# Fitting a helical minibinder to thiamine-phosphate synthase

How can a binder grip a surface that offers mostly small side chains and backbone? This site on thiamine-phosphate synthase combines a nonpolar patch of alanine, proline and leucine with loops whose peptide groups can form hydrogen bonds, and charged residues lie at its rim. A binder must cover the patch while accommodating the polar groups around it.

Target sequence: MKLRGLYAITDSQLLAGRFLSHVEAALEGGVCLLQYRDKTDDAARRLREAEGLMKLCERYGTQLLINDDAELAARLGVGVHLGQTDGPLTPARALLGRQAIIGSTCHASLELAAQAASEGASYVAFGRFFNSVTKPGAPAANVGLLEQARAQVKLPIAVIGGITLDNAAPLVAHGADLLAVIHGLFGADSAQEVTRRARAFNALFAS

Starting minibinder, 72 residues: SIEERFFSNIRRIRILREYIALYKRKYRESGGDPEILRFVRQFERFLKIALEIYRILRREYRAWRRRGGKPS

Predicted structure:
Amino acid sequence: MKLRGLYAITDSQLLAGRFLSHVEAALEGGVCLLQYRDKTDDAARRLREAEGLMKLCERYGTQLLINDDAELAARLGVGVHLGQTDGPLTPARALLGRQAIIGSTCHASLELAAQAASEGASYVAFGRFFNSVTKPGAPAANVGLLEQARAQVKLPIAVIGGITLDNAAPLVAHGADLLAVIHGLFGADSAQEVTRRARAFNALFAS
Amino acid sequence: SIEERFFSNIRRIRILREYIALYKRKYRESGGDPEILRFVRQFERFLKIALEIYRILRREYRAWRRRGGKPS
């Protein structure tokens, strides 16, 4: 399976009141990977939402990933994205099996990416590339990191952090396989605009 | 095949047990670091799920053998 294109990531606060309608709008526009990202401890709602997303992703042929929670991913038979505080990858790979997509947050570190690859990650994620309204401090990742990563990392490369249609093209040009987007996609004012943005992100990979 | 799934699951259980033992040792060596204990508990939950799957696969594997299935 080729991991290339738009990587849509949900945000529970941003999508409040419009969760399934706006995710479906993104899927209509084309999504390679969808990550369910919810930072609450409401297990029942998280399960209901993830089950709903699983059915929706099946209809559109999109792969669903759960953020942080390999147990929920195993329960649903889907993939997972793990950060550096979510435990080593090898036990998660053992739980989920050889076919599951497992992604790893590698920040701006080629060393972490090499370690993730050796532990059986399906893709590595670098960030943060651009400033966001919610996270202070200078971005650690840049196009130079992507050039180095493309020379050294054999896995698909996802890029994240402040990505919008205005700033994404150079990342694709310099080696990104997946554009991981939250607000640049789901911050749109309507479902129609979400669909338009999703199509526009994917058009950056045409050629 | 049921045979491949059954024996693959046994290997997964072995790996999970190895990580639990490793992290319990790390926990003792750290003087009780609560983050290491959190990983131990996480891996124990993974093992519980894998053991539930094992029970299902063992039942299916035995049924397959009773119907004349032949091990590789």

All structures and changes in binding described here are computational predictions, not experimental observations. Each candidate is built from the current lead, initially the starting design, and compared with it.

## 1. R12G

Binder R12, on helix 1, rests against target A94. With glycine in its place, the candidate is a poorer predicted binder. No reliable bound arrangement emerges, so the reason is an inference: glycine removes the side-chain contact and may loosen the helix in this sequence.

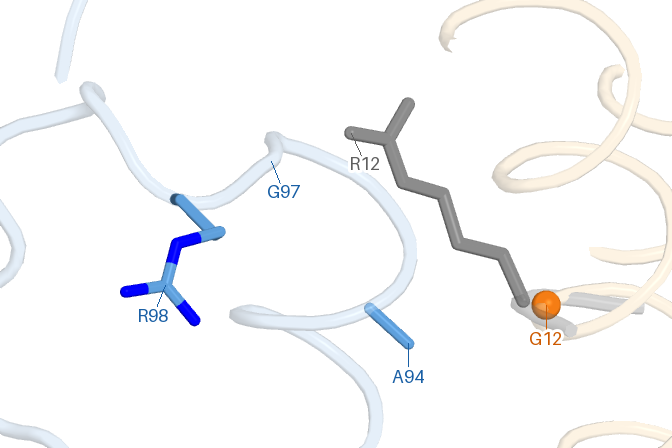
R12G overlaid on the lead's pose, with the old side chain in gray, the new residue in orange and target A94, G97 and R98 in blue. Each close-up shows one of several predicted models, with close polar atoms joined by dashes; the text counts only contacts that most of the models share.

## 2. R12P/L16F

Both binder residues touch target A94 from helix 1, and L16 also meets P91. The pair underperforms in silico, leaving the binder's placement uncertain. Proline lacks the amide hydrogen a helix needs, and phenylalanine may crowd the patch; either could be responsible.

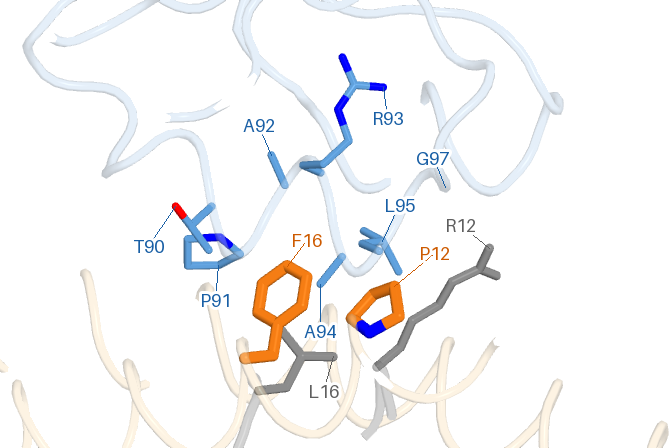
R12P/L16F superimposed on the lead's pose, near target P91, A94 and L95.

## 3. L16I/F46V

Binder L16 covers target P91 and A94, while F46, on helix 2, lies among target A70, E71, P91 and L95. The result is a poorer predicted binder, with no dependable contacts to inspect. Both new residues branch at the beta carbon, which helices tend to disfavor, and valine probably covers less surface than the ring.

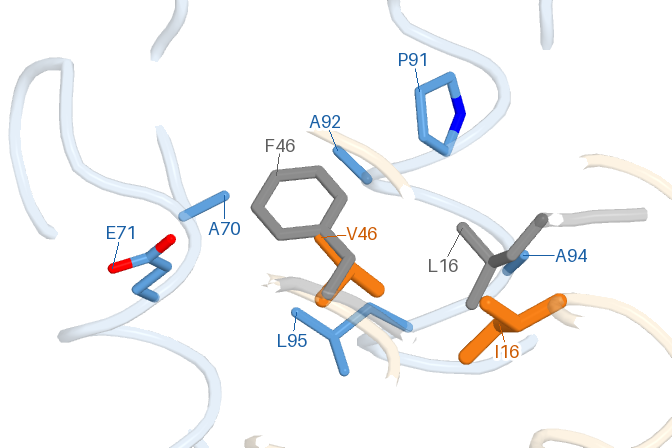
L16I/F46V beside target A70, E71, P91, A94 and L95.

## 4. R38I

On helix 2, binder R38 hydrogen-bonds to the backbone of target T85. The isoleucine candidate underperforms in silico and cannot be placed with confidence. A hydrocarbon side chain cannot make that bond, which plausibly releases a hold on the loop.

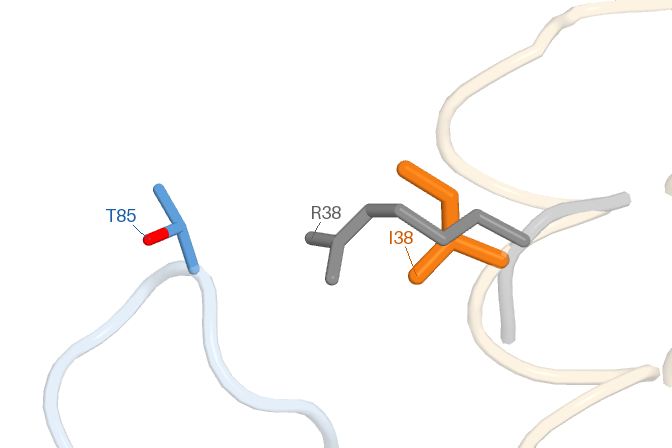
R38I laid onto the lead's pose beside target T85.

## 5. R45A/F46E

Binder R45 forms a salt bridge with target E71, and its helix 2 neighbor F46 covers the nonpolar patch. Replacing both gives a poorer predicted binder with no settled orientation. Alanine cannot keep the bridge, and glutamate would bring negative charge near both the patch and target E71, so both may contribute.

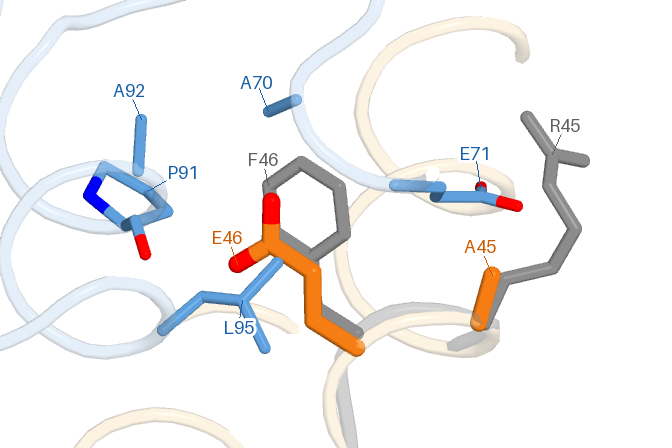
R45A/F46E overlaid on the lead's pose, with target A70, E71, P91 and L95.

## 6. F39L

The ring of binder F39, on helix 2, lies against target G87. Leucine underperforms in silico, and its contacts remain unresolved. Because glycine leaves the backbone accessible, a flat ring may fit there better than a branched side chain.

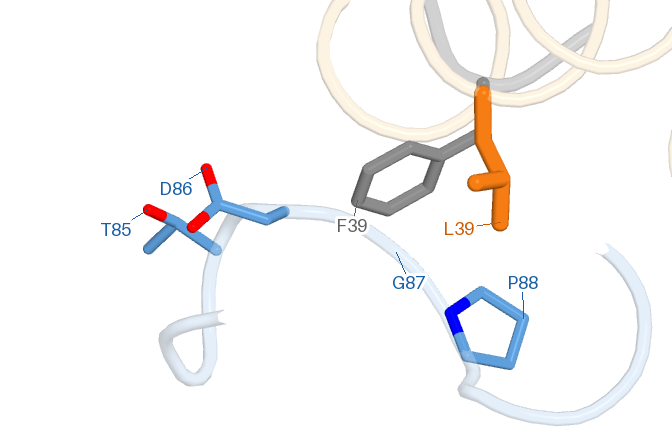
F39L on the lead's pose, alongside target T85, D86, G87 and P88.

## 7. Q42H/F46M

Binder Q42 hydrogen-bonds to the backbone of target D86, one helical turn from F46 on the nonpolar patch. This candidate is a poorer predicted binder and yields no trustworthy complex. Histidine may miss glutamine's bonding geometry, or flexible methionine may be a poor stand-in for a rigid ring.

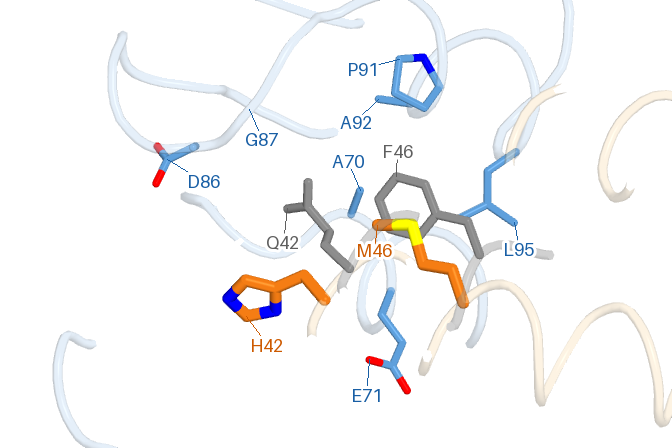
Q42H/F46M near target E71, D86, P91 and L95.

## 8. F39R

Arginine replaces the binder ring that covers target G87. In silico, the candidate underperforms, with no well-defined binding mode. Since both a nonpolar and a charged replacement lose ground, the shape of phenylalanine may matter as well as its hydrophobicity.

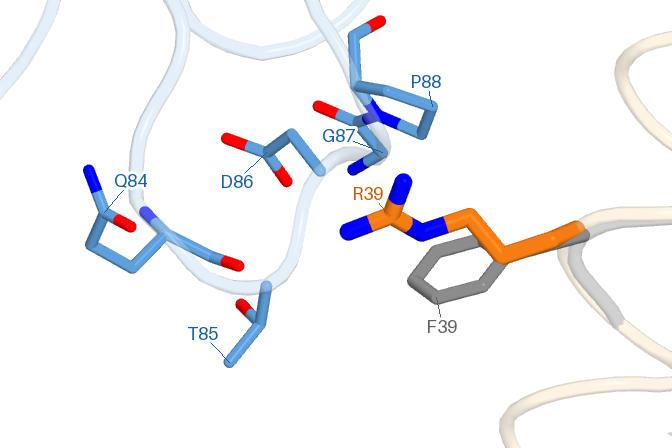
F39R superimposed on the lead's pose, beside the target stretch from Q84 to P88.

## 9. R12K/F46I

Binder R12 touches target A94, and F46 reaches A70, E71, P91 and L95. Together the substitutions make a poorer predicted binder, so the starting design remains the current lead. The new geometry is uncertain. Lysine keeps the charge and isoleucine stays nonpolar, suggesting that chemical class alone is insufficient at one or both positions.

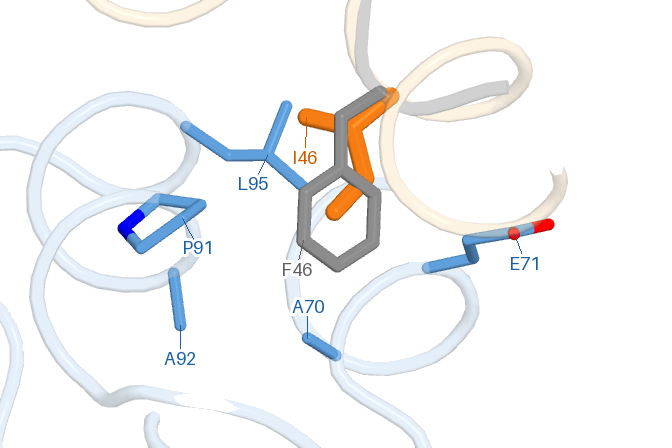
F46I laid onto the lead's pose among target A70, E71, P91, A92 and L95.

## 10. R11E

Binder R11 sits on helix 1 without a lasting target contact, and glutamate reverses its charge. The candidate is a far better predicted binder and becomes the current lead, carrying E11 forward.

E11 has no steady partner on the target either, but the binder shifts: its R12 now hydrogen-bonds to the backbone of target L95 and touches G97. Direct contacts at position 11 do not explain the gain. Reduced repulsion, within this arginine-rich helix or toward target arginines, may favor the new placement.

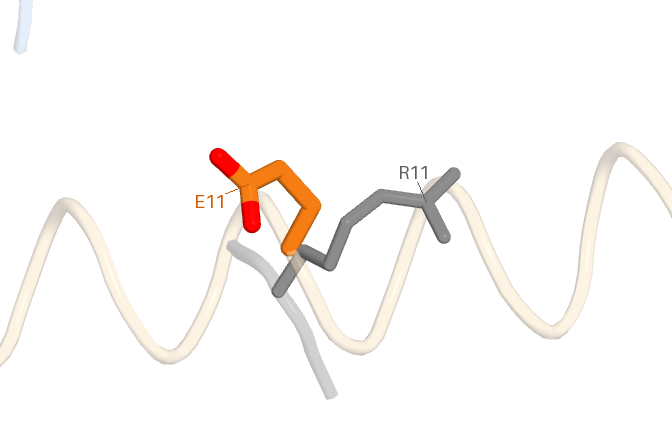
R11E, with no target residue close enough to be drawn.

## 11. F6Y

Binder F6, early in helix 1, makes no persistent contact with the target. The tyrosine candidate performs about the same in silico and is not kept. Y6 also stays off the interface, so its hydroxyl presumably has little to contribute.

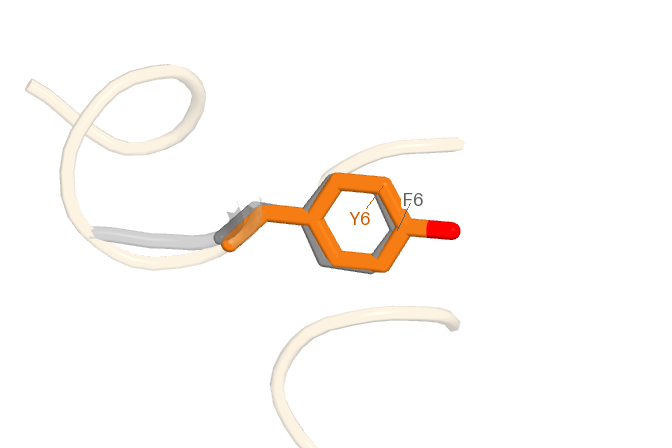
F6Y, with no target residue near enough to show.

## 12. Y23F/R45N

Binder Y23, on helix 1, meets target P88, while R45 pairs with target E71. This candidate underperforms by a wide margin in silico, and no credible placement is found. Short, neutral asparagine cannot form the salt bridge, a likely cost, although the loss of tyrosine's hydroxyl may also matter.

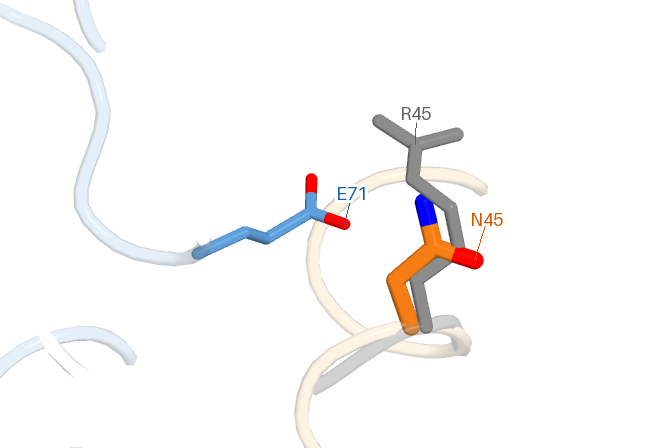
R45N overlaid on the lead's pose beside target E71.

## 13. R12G/F46Y

In the current lead, binder R12 hydrogen-bonds to the backbone of target A94 and L95 and lies against A94 and G97. Binder F46 contacts target A70, E71, P91 and L95. The combination greatly outperforms the current lead in silico, and both substitutions are carried forward.

G12 only grazes target A94, while Y46 keeps the old ring's partners and adds A92. Elsewhere, binder S8 and Q42 gain hydrogen bonds to the backbone of target R98 and D86, respectively, the latter also seen in the starting design. Target P88 gains contact with binder F39 and loses it with Y23.

Tyrosine may cover the patch more fully, and glycine may let helix 1 settle differently. R12G alone underperforms in candidate 1, which makes it tempting to credit F46Y. That candidate lacks E11, however, so neither substitution is isolated here.

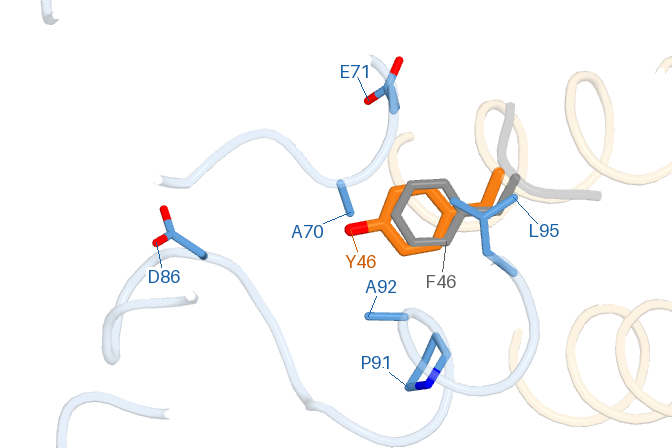
F46Y with target A70, E71, D86, P91, A92 and L95.

## 14. S8T/F43R

Binder S8, on helix 1, bonds to the backbone of target R98, and F43, on helix 2, lies against target P88 and P91. A far poorer predicted binder results.

T8 touches target G97 and still hydrogen-bonds to R98, but R43 retains only P91. Binder F39 also loses target P88, and Q42 loses its bond to D86. Aromatic faces suit proline rings, so arginine may unsettle the hold on this whole loop, though a cost from threonine cannot be excluded.

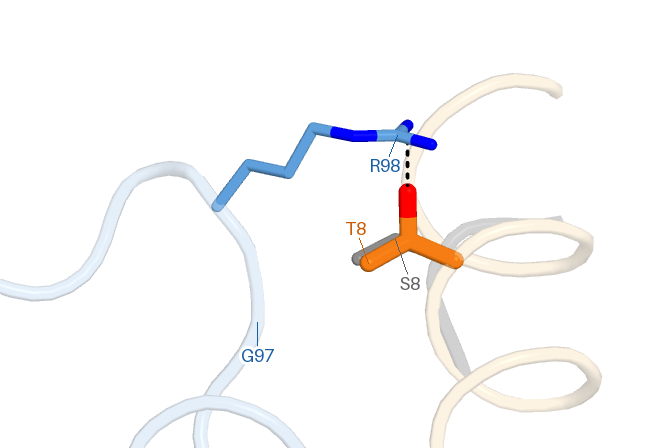
S8T beside target G97 and R98.

## 15. F39H/P71D

Binder F39 now covers target G87 and P88, whereas binder P71 occupies a loop with no stable target contact. Predicted binding is essentially unchanged, and the current lead stays.

H39 merely brushes target G87, and D71 finds no steady partner. The contacts do not explain why the reduced packing is tolerated. A flat histidine ring may suffice in this background, or aspartate may compensate by lowering the binder's positive charge.

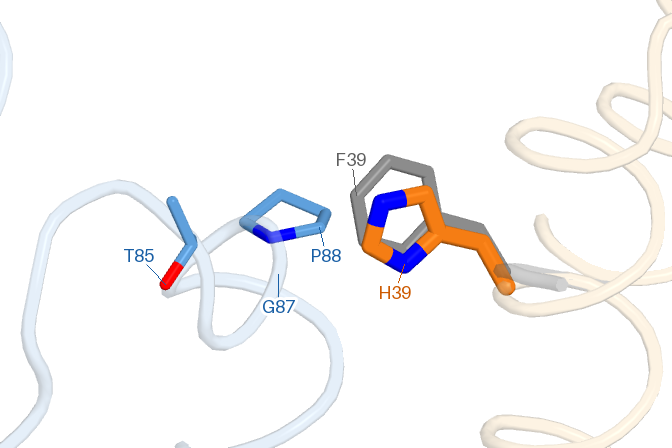
F39H near target T85, G87 and P88.

## What this target wants from a binder

The best design is candidate 13, which carries R11E/R12G/F46Y and is a far better predicted binder than the start.

Final sequence: SIEERFFSNIEGIRILREYIALYKRKYRESGGDPEILRFVRQFERYLKIALEIYRILRREYRAWRRRGGKPS

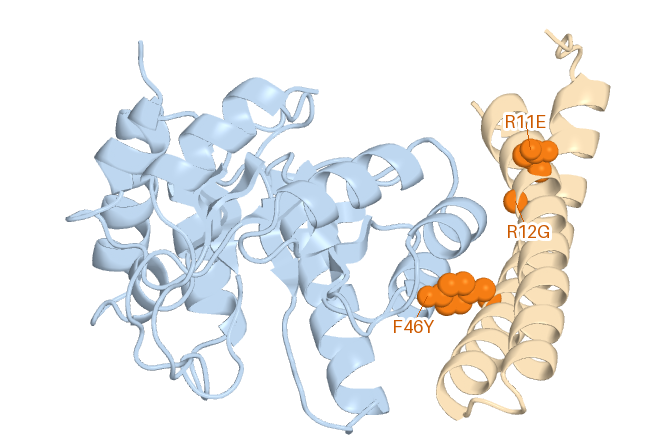
The final complex, with the target in pale blue, the binder in pale orange and the R11E/R12G/F46Y substitutions as orange spheres.

The predictions favor an aromatic center on helix 2. Binder Y46 spans target A70, E71, P91, A92 and L95, F43 covers P88 and P91, and F39 lies over G87 and P88. Binder I49 adds nonpolar contact with target L95, while I15, L16 and Y19 on helix 1 together cover target T90, P91 and A94.

Around this center, the favored side chains are polar. Binder S8, R38 and Q42 hydrogen-bond to the backbone of target R98, T85 and D86, respectively, and binder R45 and E52 form salt bridges with target E71 and R75. Glutamate is preferred to arginine at binder position 11 despite making no steady contact, and glycine at 12 is supported only alongside E11 and Y46.

The predictions argue against isoleucine at binder position 38 and leucine or arginine at 39. On the less direct evidence of paired substitutions, they also discourage proline within helix 1, loss of the positive charge at 45, and nonaromatic residues at 43 or 46.